The target is the P27 family phage terminase small subunit from Thioalkalivibrio thiocyanodenitrificans, and the binder is an antibody Fv with a heavy and a light chain, each numbered sequentially from its first residue.

Target sequence: MKNRFAPPETLAAPEADIFVRLRDDFDIQDAPGLVLLHQLCRAHQLAREAREIVAREGLVVDGKAHPLLATIRDAEKQLAATMRQMNFDVEPLQAVGRPPMVA

Starting template, heavy and light chains: VH: EVQLVESGGGLVKPGGSLRLSCAASGFTLSDYYSNWVRQAPGKGLEWVGRIYRKDSGGPTDYAAPVKGRFTISRDDSKNTLYLQMNSLKSEDTAVYYCTTLGYDDETSDRVNYWGQGTLVTVSS VL: QSVLTQPPSVSGAPGQRVTISCTGSSSNSGGDILVYWYQQLPGTAPKLIIYGLNKRPSGVPDRFSASKSGPSASLAITGLQAEDEADYYCQSLDLSSFDEDVFGTGTKVTVL

Computed backbone of the complex, before any changes:
């Protein structure tokens, strides 16, 4: 039976999809990679859910900026930082210096 | 044999409605991420929306130009994806494709299926 | 809304190498992580030819390869063949907009 690391059950459907897509597309099987993938998905979910609340409640609450605006900013910064840590950019040397030879 | 077959396209006046169907065979549709993609004549591909796998609760997402007018649904008993299109505009004229995205654990490979498309023409 | 820009056309003789660029219009979009490439032969539905960074689905020849650096991605076709004459689209999941997959503007490859 093939073992695959399932998305954490706390992830919403969009983030479970992102988790599975990235895990599979980049063959993420090691513990450090999976931790970063989970962090990426949680940051994404927090930003998305907070934006949905702000959209319903408005940018200003009781004469002040909505408290979730800071949460959105911080989650988006964490998302960007985690993406950089995971280094998804393809350097020519990493992915394929040369394609495999096929007849 | 795996197949996706779209149907329900045709000519409709602006403001009208159409319902497209995408019948799947050879695999269980609800195990895959399913999308609608359209292509206006002579133009490029445009994502319309998606429905998530049943395991993920099956919510839907839509592109901005169609949000509020189009609704994606899936009937698991018929293994069929639907696109309900309301308040149609001339800009909606296109070939509509259903497409599915999955992953085969045995081969460690992406699995992507497309139908052959169905033409929707919105014209006075 | 994000835009993935591709050249409208490229051409090459049989056996040559052609490349197709795909460039995002904005800075560090999360959508730039999931870059897929599709081939659409005349009169047919699109077909996935590249996913992830540079993986090919079964049955796709290894003369198709891809690279990506930040907002810029590239598809290369080496050993160009007449059957490669088609339209090519890049696609990325735009994580910054949360709900949209974005297709590139498309490139027609002509084999001379």
């Amino acid at each position: 039976m093939k073992n695959r690391f399932a998305p954490p059950e706390t992830l919403a459907a969009p983030e479970a999809d992102i988790f599975v897509r990235l895990r599979d597309d980049f063959d993420i099987q090691d513990a450090p990679g999976l931790v970063l993938l989970h962090q990426l998905c949680r940051a994404h979910q927090l930003a998305r859910e907070a934006r949905e609340i702000v959209a319903r409640e408005g940018l200003v609450v009781d004469g002040k900026a909505h408290p979730l605006l800071a949460t959105i900013r911080d989650a988006e910064k964490q998302l960007a930082a985690t993406m950089r840590q995971m280094n998804f950019d393809v350097e020519p040397l990493q992915a394929v210096g040369r394609p495999p030879m096929v007849a | 044999e795996v197949q996706l077959v779209e149907s329900g396209g045709g000519l409709v006046k602006p403001g009208g409605s159409l319902r497209l169907s995408c019948a799947a065979s050879g695999f269980t549709l609800s195990d895959y991420y399913s999308n609608w993609v359209r292509q206006a004549p002579g133009k490029g591909l445009e994502w319309v929306g998606r429905i998530y796998r049943k395991d993920s609760g099956g919510p839907t997402d839509y592109a901005a130009p169609v949000k509020g007018r189009f609704t994606i649904s899936r009937d698991d008993s018929k293994n069929t994806l639907y696109l309900q299109m309301n308040s149609l505009k001339s800009e909606d004229t296109a070939v509509y494709y259903c497409t599915t995205l999955g992953y085969d654990d045995e081969t460690s490979d992406r699995v992507n299926y497309w139908g052959q498309g169905t033409l929707v023409t919105v014209s006075s | 809304q994000s835009v993935l820009t591709q050249p409208p056309s490229v051409s090459g003789a049989p056996g040559q190498r052609v490349t197709i660029s795909c460039t995002g219009s904005s800075s560090n979009s999360g959508g730039d992580i999931l870059v897929y490439w599709y081939q659409q032969l005349p009169g047919t539905a699109p077909k996935l030819i590249i996913y992830g960074l540079n993986k090919r689905p079964s049955g796709v020849p290894d003369r198709f390869s891809a690279s990506k650096s930040g907002p810029s991605a590239s598809l290369a076709i080496t050993g160009l063949q007449a059957e490669d004459e088609a339209d090519y689209y890049c696609q990325s999941l735009d994580l910054s907009s949360f709900d949209e997959d974005v297709f590139g503007t498309g490139t027609k490859v002509t084999v001379l």

Every structure and every binding outcome described here is computed by a model; none of it has been measured in a laboratory.

## Heavy P59G with light G52Y/R56K/L95K

What happens when heavy P59 becomes glycine while the light chain takes G52Y/R56K/L95K?

Result: predicted affinity falls sharply, and the template stays as it was. In the template, heavy P59 (CDR-H2) packs against target A13, and light L95 (CDR-L3) rests on target I18 and H44. Light G52 and R56, both in CDR-L2, make only slight contact. The variant has no reliable modelled pose, so its new contacts can't be read. Lysine's charge probably suits the greasy I18 poorly, but with four changes at once the blame can't be assigned.

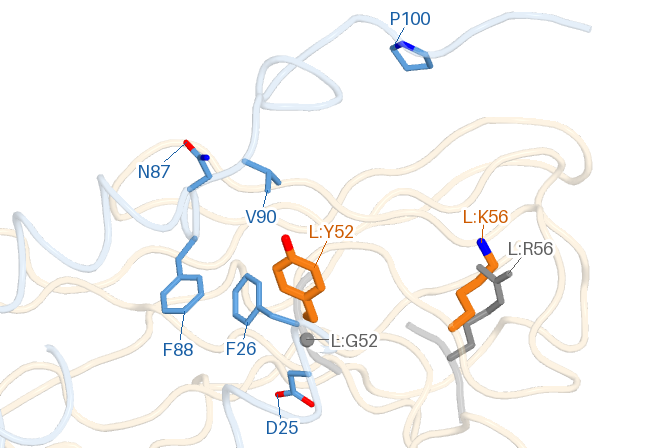
Light G52Y and R56K near target D25, F26 and P100, with the old side chains in gray, the new ones in orange and the target's residues in blue. Here and below, any dashes link polar atoms that lie close in one sampled model; the text follows the consensus of the predictions, so the two can differ.

## Heavy S56D/R110I with light Y36L/L93Y

Can the interface absorb heavy S56D/R110I together with light Y36L/L93Y?

Result: the modelled interaction gets much weaker, so none of the four is kept. Two of the replaced residues serve target D25: heavy R110 (CDR-H3) forms a salt bridge with it, and light Y36 (CDR-L1) hydrogen-bonds to it. Heavy S56 (CDR-H2) packs on target A13, while light L93 (CDR-L3) only grazes I18 and R21. Again the model settles on no dependable pose. Isoleucine and leucine can't replace those polar links to D25, which may be part of the loss.

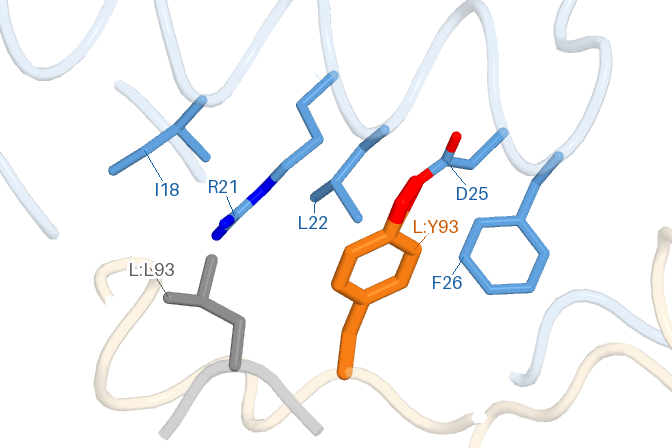
Light L93Y near target I18 and R21.

## Light N54F

Does light N54, a CDR-L2 residue with no steady contact on the target, do better as phenylalanine?

Result: predicted affinity is essentially unchanged, and the template keeps its asparagine. The new ring does find partners, packing on target V90, E91 and P92. Meanwhile the neighboring light L53 lets go of V90. One contact seems to be traded for another, which would fit the flat outcome.

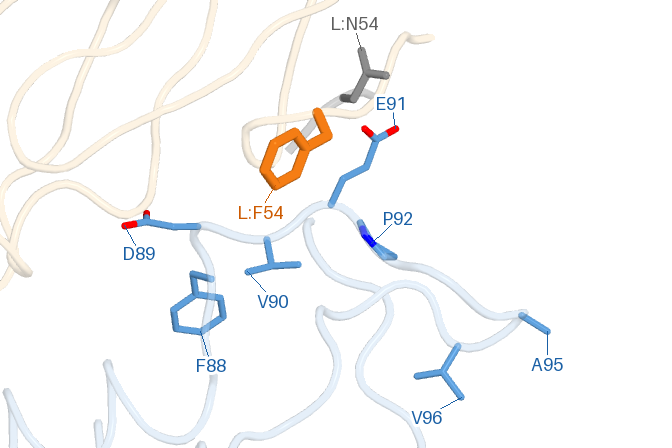
Light N54F beside target V90, E91 and P92.

## Heavy R53N with light G52A/R56W/F98Y

What do heavy R53N and light G52A/R56W/F98Y do as a group?

Result: the modelled interaction is weaker, and the template is retained. Heavy R53 (CDR-H2) gives up a slight touch on target V20, and light R56 gives up one on P100. Light A52 now packs on target D25. In CDR-L3, light F98 starts out against target H44, A47 and R51; as tyrosine it packs on H44, R48 and R51 and hydrogen-bonds to E76. Light L95 also gains M83. The contacts look no poorer overall, so they don't explain the loss.

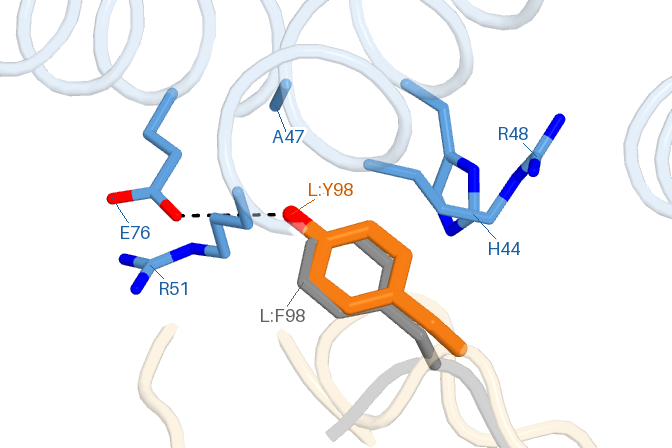
Light F98Y near target H44, R48, R51 and E76.

## Heavy Y33R

Heavy Y33 in CDR-H1 packs on target D17, an acidic residue. What if it becomes arginine?

Result: predicted affinity is higher, and this single change is carried forward into the template. Heavy R33 still packs on D17 and now also forms a salt bridge with it. The likely reason is plain charge pairing, which seems to outweigh the nearness of target R21, another positive residue. The pose shifts too: heavy R53 reaches target P7, heavy Y103 hydrogen-bonds to D27 and heavy R110 packs on D24, while light L53 loses V90 and light F98 loses A47 and R51.

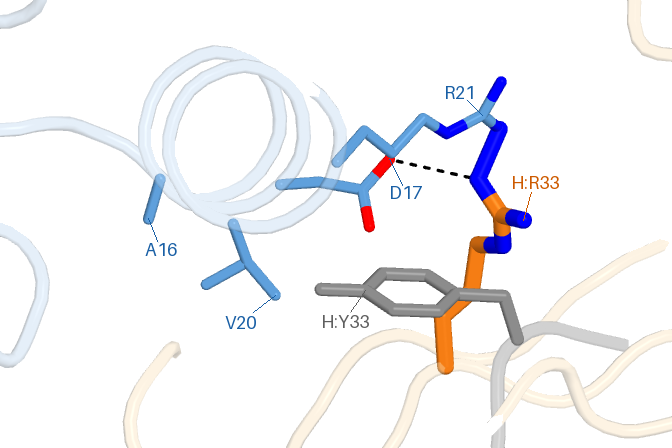
Heavy Y33R beside target D17 and R21.

## Heavy R33T/Y103D with light L95S/F98L

Can the updated template take heavy R33T/Y103D and light L95S/F98L?

Result: the modelled interaction becomes far weaker, and the template stands. Heavy R33 brings the salt bridge with target D17, which threonine cannot form. Heavy Y103 (CDR-H3) packs on target R4 and D24 and hydrogen-bonds to D27. Light L95 packs on I18 and M83, and light F98 on P14, I18, H44 and R48. No trustworthy pose emerges for the variant. Aspartate at heavy 103 would place negative charge near acidic D24 and D27, a plausible contributor, though the four changes are not separated.

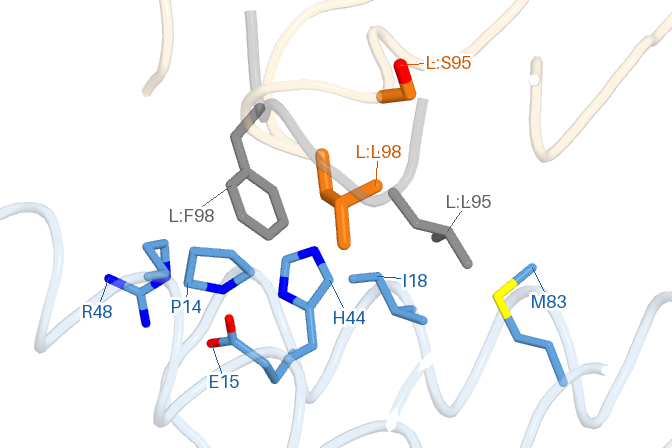
Light F98L and L95S, with the variant laid onto the earlier design's pose, near target I18, H44 and M83.

## Heavy L101I with light L34K

How does the template respond to heavy L101I and light L34K together?

Result: predicted affinity drops a long way, and neither change is adopted. Heavy L101 (CDR-H3) has only a faint contact with target D25, and isoleucine has no steady one. Light L34 (CDR-L1) is better buried, against target R21, L22, D25 and F26; lysine keeps only D25 and F26. A charged side chain is probably a poor swap for leucine beside L22. The pose also moves, and the contacts gained with heavy R33 (R53 on P7, Y103 to D27, R110 on D24) disappear.

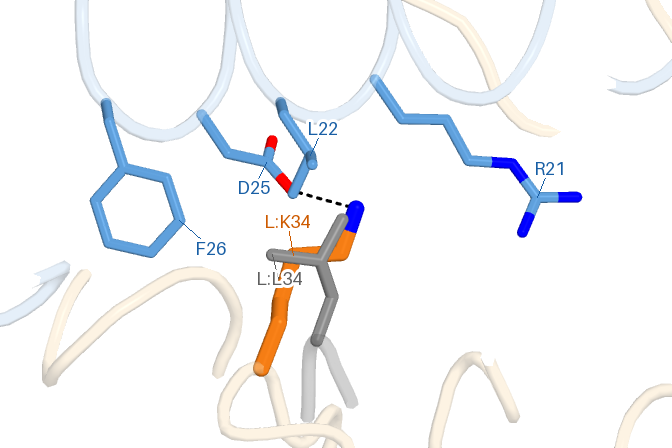
Light L34K near target R21, L22, D25 and F26.

## Heavy Y52L with light K55R

What if heavy Y52 shrinks to leucine while light K55 becomes arginine?

Result: the variant is predicted to bind less well, so the template is unchanged. Heavy Y52 (CDR-H2) packs on target A13, P14 and D17; leucine keeps A13 and D17 but loses P14. Light K55 (CDR-L2) hydrogen-bonds to the backbone of target D25, whereas arginine bonds to the backbone of F26 and packs on that residue. Elsewhere light I33 gains L22, heavy R33 stops packing on D17, and heavy R50 moves away from the like-charged R21. With gains and losses mixed, the contacts don't settle the cause.

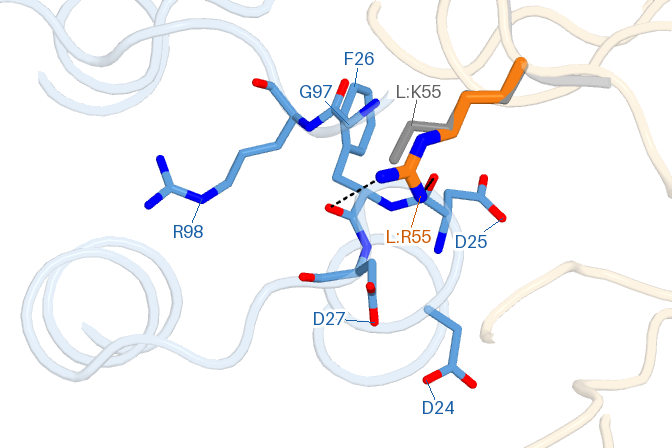
Light K55R near target D25, F26 and G97.

## Light Y51N

Light Y51 is a framework residue that packs on target D25. Can asparagine take its place?

Result: predicted affinity is much lower, and tyrosine stays. Since this is the only change, the loss traces to this position. Asparagine makes no steady contact with the target, and the pose shifts. Light L53 moves onto D25, but heavy R33 loses its packing on target R21 and heavy R53 loses P7. The smaller side chain probably can't supply the cover that the tyrosine ring gives.

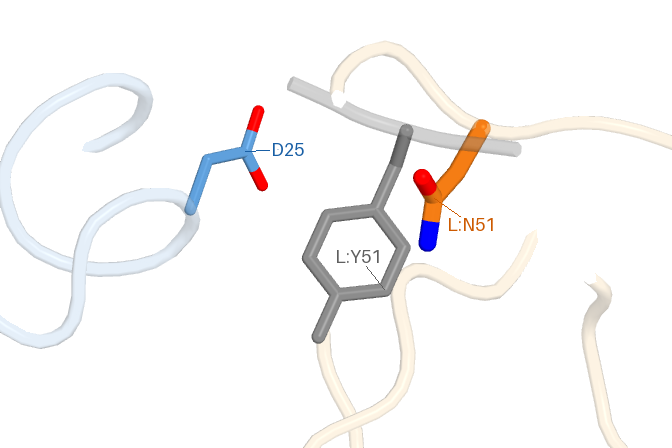
Light Y51N beside target D25.

## Light L53N/F98Y

What do light L53N and F98Y do as a pair?

Result: the modelled interaction gets stronger, and both changes join the template. Light L53 (CDR-L2) packs on target F26; asparagine instead hydrogen-bonds to the backbone of F88. Light F98 packs on P14, I18, H44 and R48, while tyrosine sits on P14, D17, I18 and R21 and hydrogen-bonds to D17. Both new side chains pair polar groups with the target, a likely benefit, though the pair doesn't show which matters more. The shifted pose also moves the light K55 hydrogen bond from the backbone of D25 to that of G97, and costs light L95 its contact with I18.

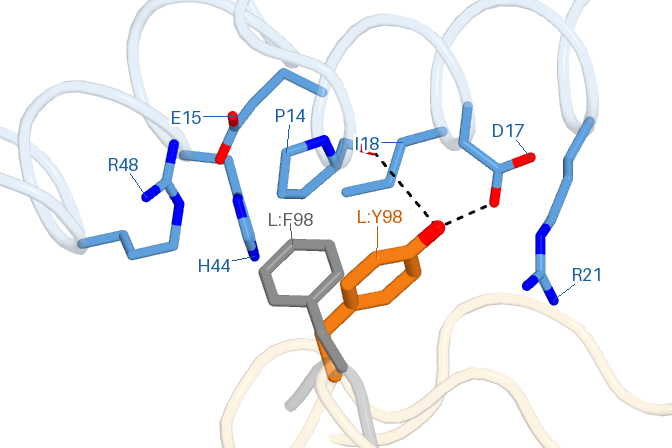
Light F98Y near target P14, D17, I18 and R21.

## Heavy Y52L with light G31R/K55R/L93F

Heavy Y52L and light K55R return here, joined by light G31R/L93F. How does the new template take them?

Result: predicted affinity is higher, and all four changes are carried forward. Heavy L52 again gives up target P14 and keeps A13 and D17. Light R55 packs on F26 and retains the hydrogen bond to the backbone of G97. Light R31 (CDR-L1) packs on target R84, and light F93 stays on R21, as leucine did. Light L95 regains I18 and adds L22, greasy contacts that may help. Heavy Y52L/K55R did worse without these partners on an earlier template, so the benefit may depend on the other changes, the new background or both.

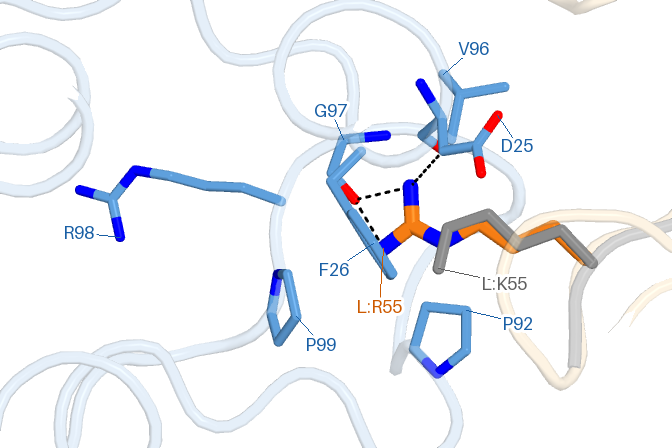
Light K55R near target F26 and G97.

## Light G52T/F93Y

Do two added hydroxyl groups, from light G52T and F93Y, improve matters?

Result: the variant is predicted to bind far less well, and both are dropped. On paper the new residues look useful. Light T52 hydrogen-bonds to target D25 and packs on D25 and F26; light Y93 hydrogen-bonds to D17 and still packs on R21. Yet heavy R33 loses its packing on R21, and light L34 loses L22. Those losses seem small beside so large a drop, so the contacts leave it largely unexplained.

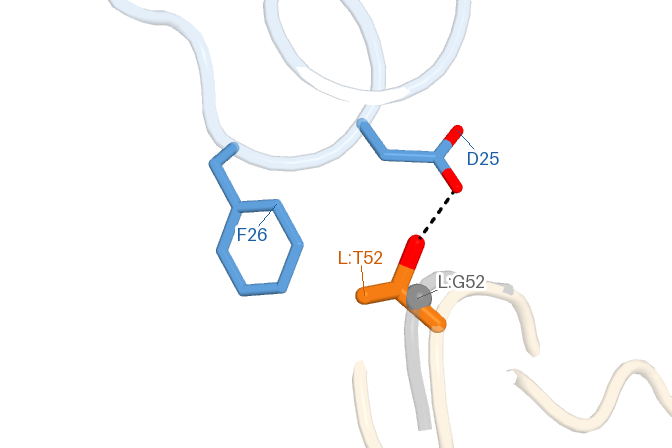
Light G52T beside target D25 and F26.

## Heavy R50N/Y103K with light L34V/Y98E

What follows from heavy R50N/Y103K plus light L34V/Y98E?

Result: the modelled interaction weakens, and the template holds. Heavy K103 gains salt bridges with target D24 and D27 but leaves R4. Heavy R50 (CDR-H2), close to like-charged R21, becomes an asparagine without steady contact. Light V34 keeps F26 but not L22. Light E98 loses P14, D17 and I18 altogether, and its negative charge probably sits badly near D17. The pose shifts as well, and the new salt bridges don't make up the difference.

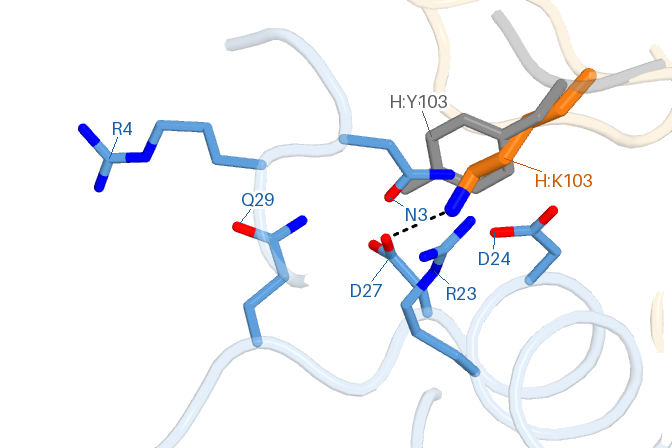
Heavy Y103K near target R4, D24 and D27.

## Light N54V

In the current template, light N54 hydrogen-bonds to the backbone of target D89 and V90. Is valine any different there?

Result: predicted affinity stays level, and asparagine is kept. Valine gives up both hydrogen bonds and packs on target E91 instead. This edge of the interface seems to tolerate either a polar or a greasy side chain.

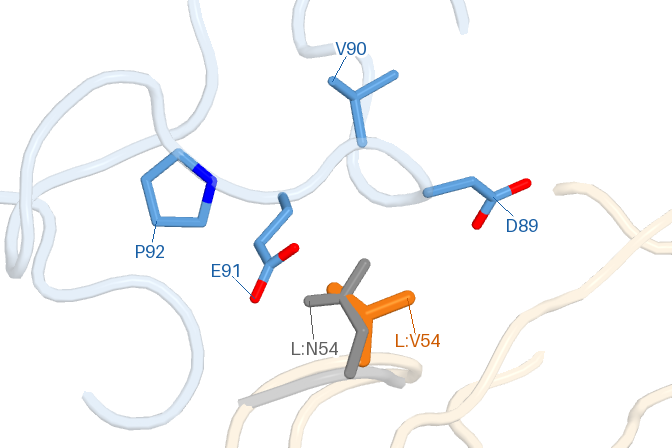
Light N54V near target D89, V90 and E91.

## Light L95F

Would a larger greasy side chain at light 95 do more than leucine?

Result: there is no real change in the modelled interaction, and leucine remains. Phenylalanine packs on the same target residues, I18, L22 and M83, and the residue's backbone keeps its hydrogen bond to H44. Further off, heavy Y32 gains hydrogen bonds to the backbone of target M1 and K2, and heavy Y103 trades R4 for a hydrogen bond to Q29, while light N53 loses the backbone of F88. These shifts appear to balance out.

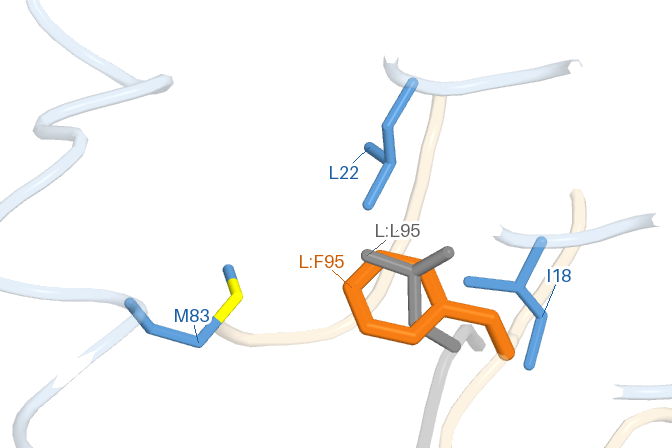
Light L95F near target I18, L22 and M83.

## The best design

The best design carries heavy Y33R/Y52L and light G31R/L53N/K55R/L93F/F98Y. Its predicted affinity is far higher than that of the starting template.

Final design, heavy and light chains: VH: EVQLVESGGGLVKPGGSLRLSCAASGFTLSDYRSNWVRQAPGKGLEWVGRILRKDSGGPTDYAAPVKGRFTISRDDSKNTLYLQMNSLKSEDTAVYYCTTLGYDDETSDRVNYWGQGTLVTVSS VL: QSVLTQPPSVSGAPGQRVTISCTGSSSNSGRDILVYWYQQLPGTAPKLIIYGNNRRPSGVPDRFSASKSGPSASLAITGLQAEDEADYYCQSFDLSSYDEDVFGTGTKVTVL

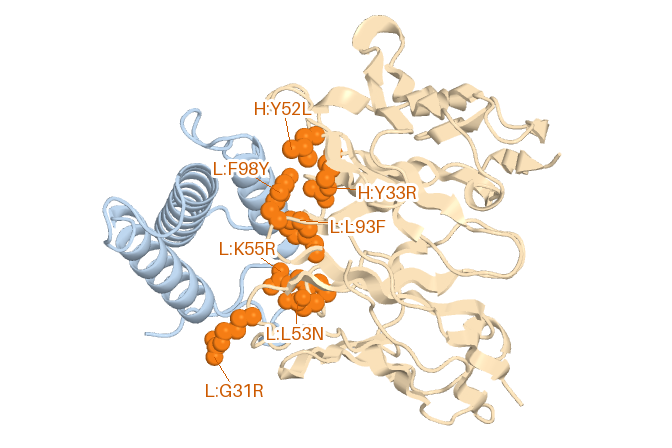
The whole final complex, with the target in pale blue, the binder in pale orange and the side chains that differ from the start as orange spheres.

## What this target wants from a binder

The predictions favor a binder that answers the target's acidic residues, D17 and D25 above all, while keeping greasy contacts around I18, L22 and F26. The clearest lessons come from single changes: a positive side chain at heavy 33 pairs with D17, and the tyrosine at light 51 should stay against D25.

Light 95 wants a greasy side chain, and leucine and phenylalanine do equally well. Lysine and serine appear there only in variants that fail badly, always with other changes. Light 34 likewise looks best as leucine, since lysine and valine both sit in weaker groups. At light 98, tyrosine belongs to a winning pair but also to an earlier losing group, so its value may depend on context; glutamate near D17 looks unwise.

Heavy 110 is best left as arginine for its salt bridge with D25, and heavy 103 as tyrosine, though neither has been tested alone. Light 54 is forgiving. Light 52 is safest as glycine, because every replacement tried falls in a losing group. The gains that include light N53, R55, R31 and F93 and heavy L52 are shared, so none should be copied as a sure improvement by itself.

The broader caution is that an added hydrogen bond or salt bridge is no guarantee: several variants gain one and are still predicted to bind less well.